User: How can a binder grip a surface where charged side chains crowd around small hydrophobic patches and exposed backbone? That is the problem at this site on a bacterial mechanosensitive ion channel family protein.

Target: MGDFIIAGDTMGVVERLGIKSTRISSLSGEQIILSNKDLTDSRVRNFKRMGRRRVLFRLGVTYQTSLERLREIPGLIREIVGEIEDAAFDRAHFSSYGDFSLVIEVVYYVIGNDYAKYMDTQQRINFRIHEEFGRRGIEFAYPTQTLFLQKTPE

Starting minibinder: GIYTVYVRGKPLIIDAFRGPNVIELNARQKIREEEFTEELQEEVEKALLEFLKEKYPDVDYSEYDLRVDAWPVEEDGELYAKGFVKLRRRKR

Backbone model:
């Protein structure tokens, strides 16, 4: 599950193995359903040891975050992901201005096809980001509202 | 930094990073569907290891744990062979 395969002229990542059929996500994003008989009868190249999960996640930091600190974040994330043996860093960027946040987009790969490993890896990254942001005074963004409270004169 | 080496006459683009406790190479080469094979995987991995030793000849590799890998991906309708090298400094 999650293996990259080439079966005849079909290529993609195995999303689901059923009793009679296999669902493959093609490289273009199409879902392709093949009978298990077609897979058995075709020449199949399986890259099972090559299972990789692409992970995209976003962080939001407050607009009060200084440019100096903001510039440090992509490199800091790269170092944090680098600490993890089975994580392959791809990119990190200050990607956009959100409604209440400066948005950092991060892409990395988890090496292996175990979903629990992905979850554990992302959790370790999250804990390390939380720790390092705390040390540096970088605050995560939260939804904000402006309230105008009118006091009665005393 | 960004660097280029060649595998099978085609550019393999390498993003090289060195931090205090990690050295990491992330690479990609545009490929056609039929080009990704176990042989290409080994060639990309070998090219990255050779680049690593040329770029960082002063590193005591016995102080690091090494991971090397290559796999196919599709991004924005284009197929790539991704390559990866990570050296993590051993603790104790």
């Amino acid at each position: 599950m999650g293996d990259f395969i080439i079966a005849g002229d079909t290529m993609g990542v195995v999303e689901r193995l059923g009793i009679k059929s296999t669902r493959i996500s093609s490289l273009s994003g199409e879902q392709i359903i093949l009978s298990n008989k077609d897979l058995t009868d075709s020449r199949v190249r399986n890259f099972k040891r090559m299972g990789r999960r692409r992970v995209l996640f976003r962080l939001g930091v407050t607009y009060q975050t200084s440019l100096e600190r903001l510039r440090e974040i992509p490199g800091l994330i790269r170092e944090i992901v680098g600490e993890i043996e089975d994580a392959a860093f791809d990119r990190a960027h200050f990607s956009s201005y959100g409604d209440f946040s400066l948005v950092i987009e991060v892409v990395y790969y988890v090496i292996g096809n175990d979903y629990a490993k992905y979850m554990d890896t992302q959790q370790r990254i999250n804990f390390r980001i939380h720790e390092e942001f705390g040390r540096r005074g970088i605050e995560f963004a939260y939804p904000t509202q402006t309230l105008f409270l009118q006091k009665t004169p005393e | 930094g960004i660097y280029t080496v060649y595998v099978r006459g085609k550019p393999l683009i390498i993003d090289a990073f060195r931090g205090p406790n990690v050295i990491e190479l992330n690479a990609r080469q545009k490929i056609r569907e039929e080009e990704f094979t176990e042989e290409l995987q080994e060639e990309v991995e070998k090219a990255l290891l050779e680049f690593l030793k040329e770029k960082y000849p002063d590193v005591d590799y016995s102080e690091y744990d090494l991971r090397v890998d290559a796999w196919p991906v599709e991004e924005d309708g284009e197929l790539y062979a991704k390559g990866f090298v990570k050296l993590r400094r051993r603790k104790r």

Advisor: Polar groups give up water on binding, so they need new partners, while hydrophobic patches need a close fit. Every structure and outcome here is predicted, and none comes from measurement.

User: Binder Glu38, in the first helix, has no steady target contact. Is E38N likely to hurt the interaction?

Advisor: No, predicted binding stays about the same. Asn38 only grazes target Phe47 and Lys48, probably too lightly to matter, and binder Pro72 gains contact with target Met50. The starting design remains the current lead.

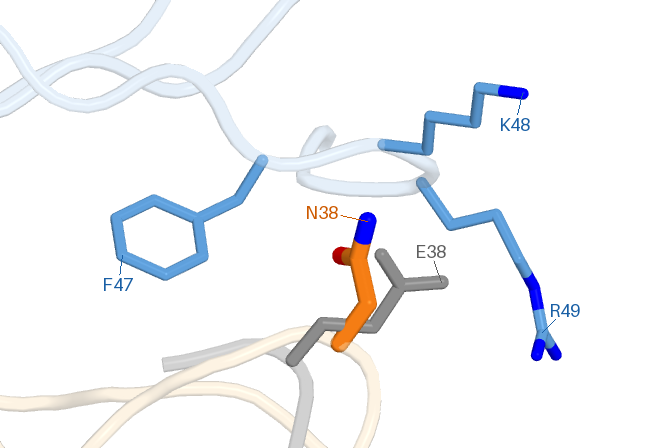
E38N beside target Phe47, Lys48 and Arg49, with the old side chain gray, the new one orange and target residues blue. Here and below, any dashes link polar atoms that lie close in one sampled model; the text follows the consensus of the predictions, so the two can differ.

User: In the same helix, Gln41 rests against target Met50. Verdict on Q41E?

Advisor: Neutral, as modelled, so it is not kept. Glu41 merely brushes target Lys48 and Arg49, forming no salt bridge. Binder Arg67 loses its bridge to target Glu85 at no evident cost.

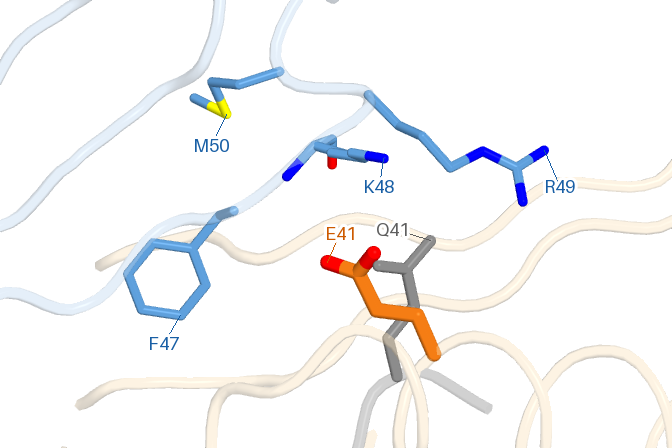
Q41E with target Phe47, Lys48, Arg49 and Met50.

User: Back at binder Glu38, which lacks a steady partner, is binding diminished in the E38D design?

Advisor: No, it is predicted to be undiminished. Asp38 hardly reaches target Phe47. With both an amide and a shorter acid tolerated, this position looks peripheral. The current lead stands.

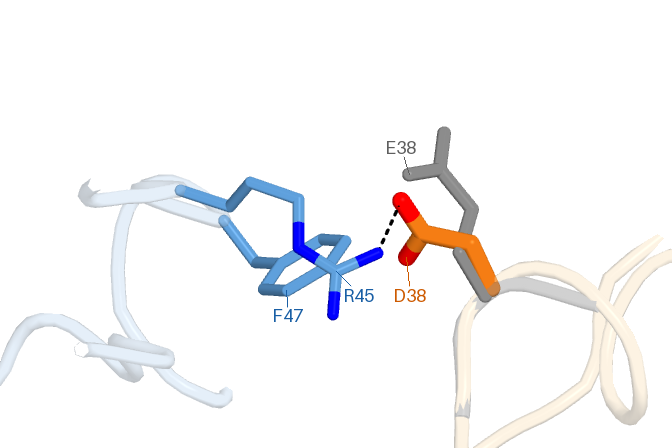
E38D near target Arg45 and Phe47, with the old binder overlaid on the new pose.

User: Binder Phe17, on strand 2, lies against target Arg78 and Glu79, and Val22, on strand 3, against target Gly82. Tighter or looser after F17I with V22E?

Advisor: Much looser, by prediction, and both are dropped. No reliable bound arrangement emerges. Removing a ring and adding charge could each disturb packing on the target helix, but this design cannot separate them.

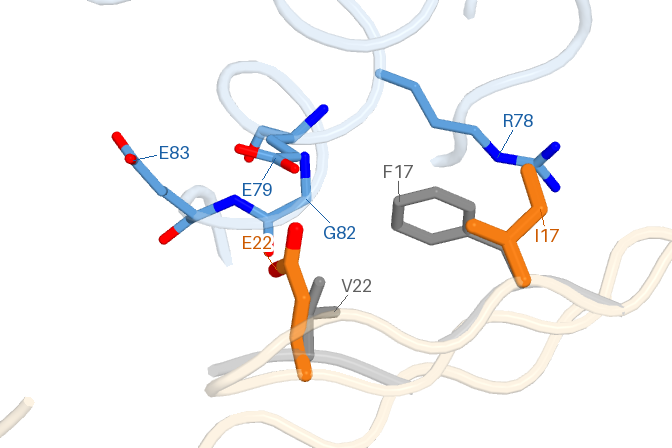
F17I and V22E placed on the earlier pose, with target Arg78, Glu79, Gly82 and Glu83.

User: Binder Leu79, on strand 5, just grazes target Met11. Is L79I likely to hurt?

Advisor: No, the modelled interaction is about the same. Ile79 makes the same glancing contact, which probably demands little of side-chain shape. Leucine stays.

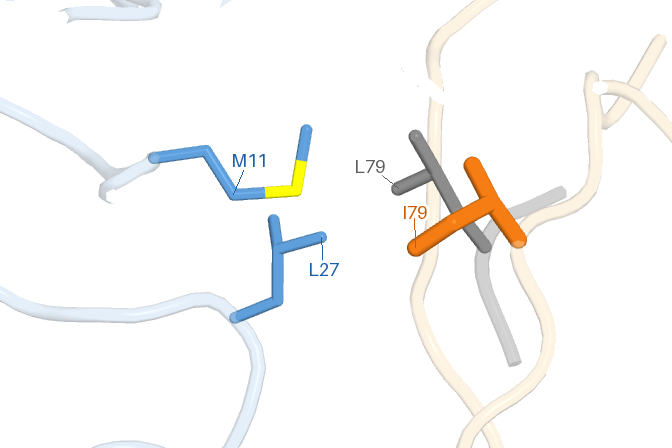
L79I with target Met11 and Leu27.

User: Verdict on F17I alone, replacing the ring that meets target Arg78 and Glu79?

Advisor: Strongly detrimental in the prediction, so phenylalanine stays. Again the binder finds no dependable placement, even without V22E. Isoleucine is hydrophobic too, which suggests that the ring's reach and flat face matter against those long target side chains.

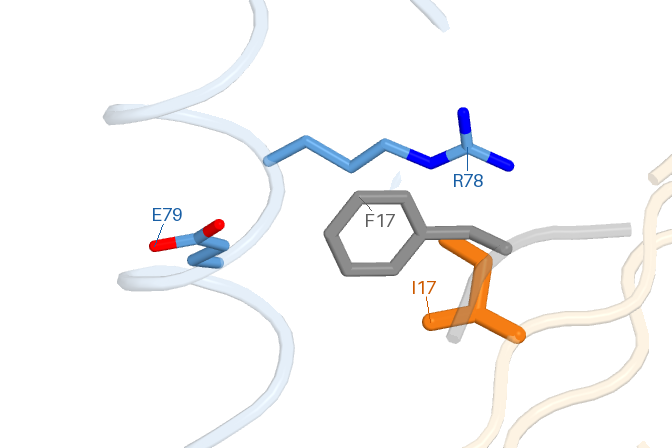
F17I with target Arg78 and Glu79.

User: Binder Asp69, on strand 4, forms a salt bridge with target Arg52. Is binding diminished with D69Y?

Advisor: No, computed binding holds level. Tyr69 trades the bridge for packing on target Ile111, which binder Phe84 stops touching. Binder Glu24 also pairs with target Arg78, and binder Glu38 meets target Phe47. Gains and losses plausibly cancel, and the current lead is unchanged.

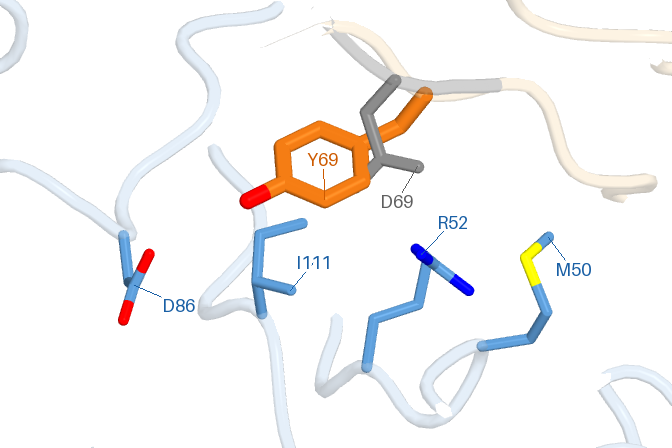
D69Y among target Met50, Arg52, Asp86 and Ile111.

User: Asp58 sits in a binder loop without steady target contact. Tighter or looser after D58E?

Advisor: Tighter, the prediction says, and this becomes the current lead. Glu58 has no steady partner either, though binder Trp71 now reaches target Ile111 and binder Phe84 reaches target Ala87. The effect may be indirect; the contacts do not show how it arises.

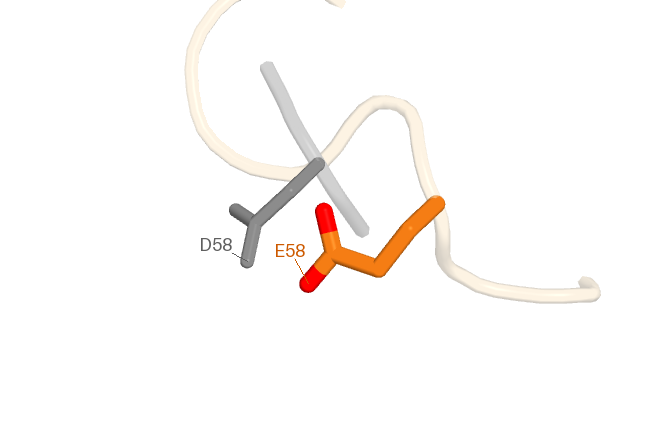
D58E, with no target residue close enough to draw.

User: Is F17Q likely to hurt, given binder Phe17's packing on target Arg78 and Glu79?

Advisor: Yes, it is expected to hurt greatly, and is discarded. Gln17 still meets Arg78 but loses Glu79. Like isoleucine, it probably lacks the broad surface needed to cover both.

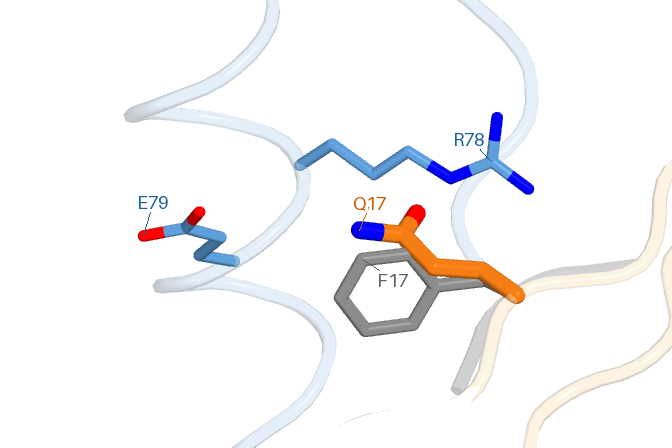
F17Q with target Arg78 and Glu79, the old binder overlaid on the new pose.

User: Binder Arg67, on strand 4, pairs with target Asp86. Verdict on R67G together with F17G, which removes that same ring?

Advisor: Highly detrimental, as computed, and neither is kept. The complex has no well-defined pose. Glycines remove both side chains and may loosen the strands. Other Phe17 substitutions are this damaging alone, so R67G's share is unknown.

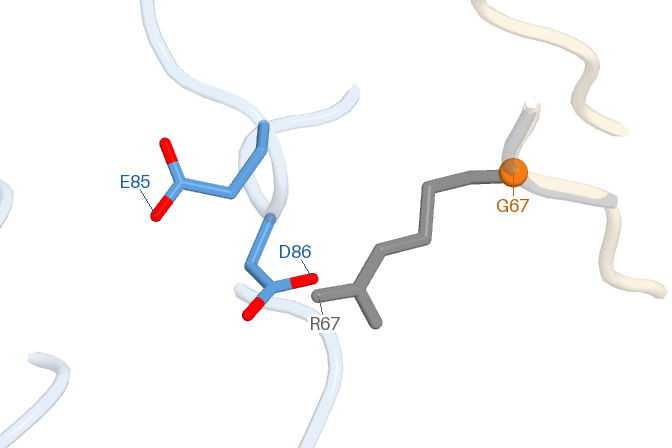
R67G placed on the earlier pose, near target Glu85 and Asp86.

User: Binder Trp71, also on strand 4, touches target Arg52, Tyr109 and Ile111. Is binding diminished in the W71Y design?

Advisor: Yes, predicted binding is diminished, so tryptophan stays. Tyr71 meets target Met50 and Arg52 but misses Tyr109 and Ile111, and binder Lys82 also loses Tyr109. The smaller ring seems unable to span this patch.

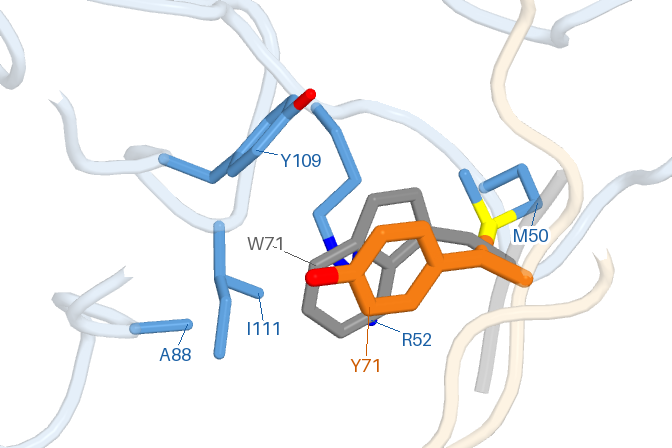
W71Y with target Met50, Arg52, Ala88, Tyr109 and Ile111.

User: Binder Asn26, on strand 3, hydrogen-bonds to the backbone of target Phe89. Tighter or looser after N26Q?

Advisor: Neither, really, in the model. The longer amide bonds to the backbone of target Asp90 instead. Binder residues 20 to 22 gain contacts with target Glu79, perhaps offsetting those lost by binder Glu24, Trp71 and Phe84. Asparagine is retained.

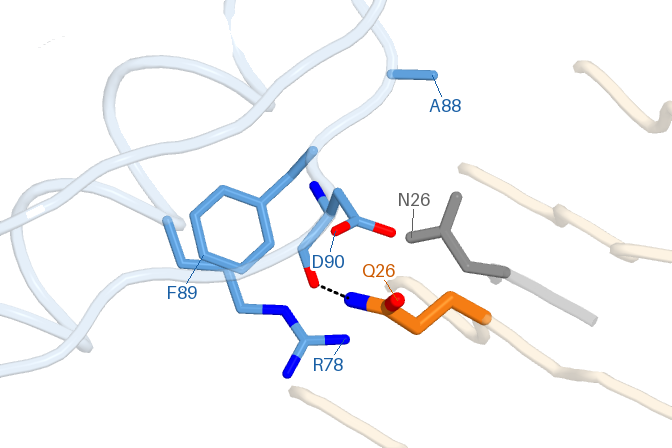
N26Q with target Arg78, Ala88, Phe89 and Asp90.

User: Binder Arg88, on strand 5, lies against target Glu83 and Glu85, bonding to the former's backbone and pairing with the latter's charge. Is R88E likely to hurt?

Advisor: Yes, the predicted loss is large, and arginine stays. No convincing docked position remains. The likely cause is that an acid facing two acids turns attraction into repulsion.

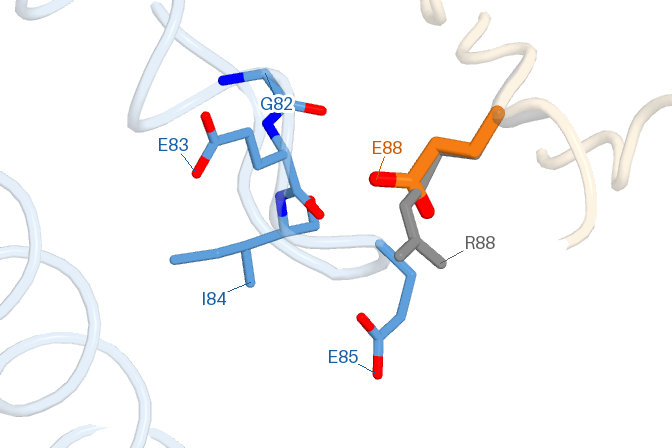
R88E placed on the earlier pose, beside target Gly82, Glu83, Ile84 and Glu85.

User: In the current lead, Glu24 on strand 3 hydrogen-bonds to the backbone of target Phe89. Verdict on E24Y?

Advisor: Detrimental, by prediction, so it is set aside. Tyr24 bonds to the backbone of target Arg78 and Gly82 and packs against both, plus Phe89. However, binder Trp71, Lys82 and Phe84 lose target Ile111, Tyr109 and Ala87, respectively. Accommodating the ring may cost more elsewhere than it earns locally.

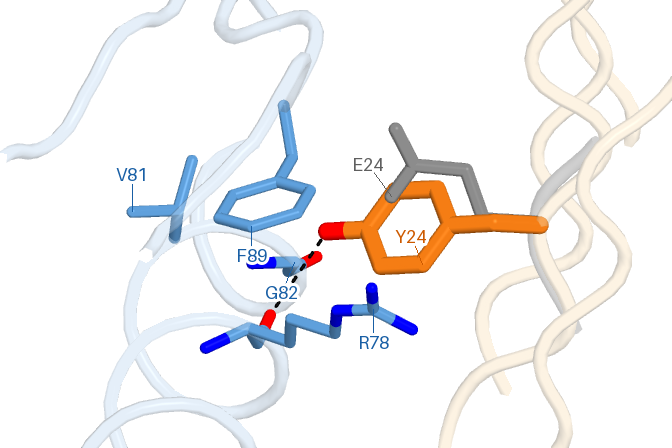
E24Y with target Arg78, Val81, Gly82 and Phe89, the old binder overlaid on the new pose.

User: Returning to binder Arg67 and its salt bridge with target Asp86, is binding diminished with R67K?

Advisor: No, it is predicted to be enhanced, and R67K joins D58E in the current lead. Lys67 pairs with both target Glu85 and Asp86 and rests against Glu85, while binder Asn26 gains a hydrogen bond to target Arg78. Lysine's compact charged tip may fit this acidic loop better.

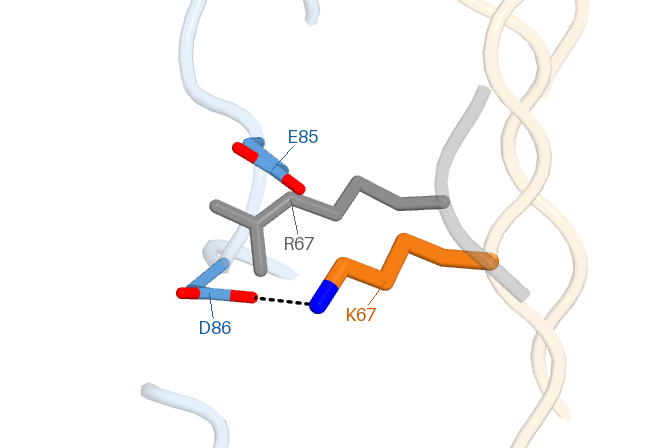
R67K with target Glu85 and Asp86.

User: Neither binder Leu40, in the first helix, nor Val68, on strand 4, steadily touches the target. Tighter or looser after L40D with V68T?

Advisor: Tighter, as modelled, and both enter the current lead. Neither new residue makes steady contact, but the pose shifts. Binder Asn21 gains a backbone hydrogen bond to target Glu79, and binder Val22 meets target Glu79 and Glu83. Some contacts go, including binder Lys67's bridge to target Glu85. Reseating against the target helix may explain the gain, though neither substitution can be credited alone.

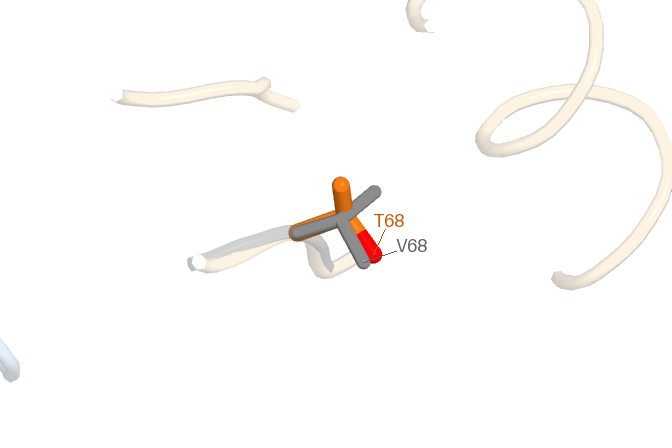
V68T, with the old binder overlaid on the new pose and no target residue near enough to draw.

User: Binder Lys46, in the first helix, has no lasting target contact. Is K46R likely to hurt?

Advisor: No, the interaction is expected to stay much the same. Arg46 keeps the charge and also lacks a target partner, which probably explains the tolerance, although binder Glu34 loses contact with target Arg45. Lysine stays.

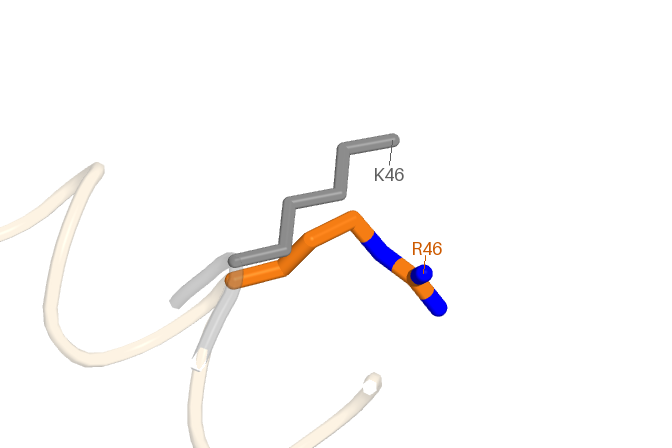
K46R, with no target residue within drawing range.

User: Binder Val85, on strand 5, also lacks steady target contact. Verdict on V85A?

Advisor: Neutral in the prediction, and not adopted. Ala85 does not engage the target either, so trimming this side chain apparently spares the interface.

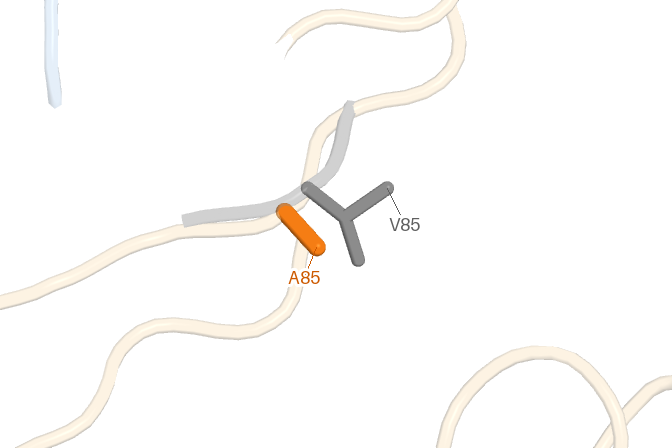
V85A, with no target residue nearby to show.

User: Which design is best overall?

Advisor: The one carrying L40D, D58E, R67K and V68T, which is predicted to bind far better than the start. Of these positions, only 67 steadily contacts the target.

Its sequence: GIYTVYVRGKPLIIDAFRGPNVIELNARQKIREEEFTEEDQEEVEKALLEFLKEKYPEVDYSEYDLKTDAWPVEEDGELYAKGFVKLRRRKR

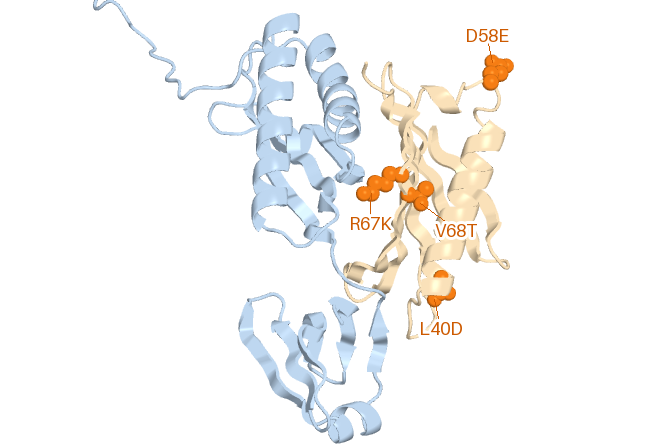
The final complex, with the target pale blue, the binder pale orange and the substituted side chains as orange spheres.

User: What does this target want from a binder?

Advisor: The predictions favor broad aromatic rings at two binder positions: Phe17 against target Arg78 and Glu79, and Trp71 across target Arg52, Tyr109 and Ile111. They also favor positive charge along the target's acidic stretch, with binder Arg88 paired to Glu85 and lysine at binder position 67 paired to Asp86.

Around these, the favored design has binder Glu24, Asn26 and Lys86 bonding to target backbone, and binder Val22 and Phe84 supplying hydrophobic packing, though not all are tested singly. Binder positions 26, 38, 41, 69 and 79 tolerate the substitutions tried.

The predictions argue against losing the ring at binder position 17, shrinking it at 71, reversing the charge at 88 or placing tyrosine at 24. They also favor exploring positions outside the interface, where substitutions may change how the whole binder sits.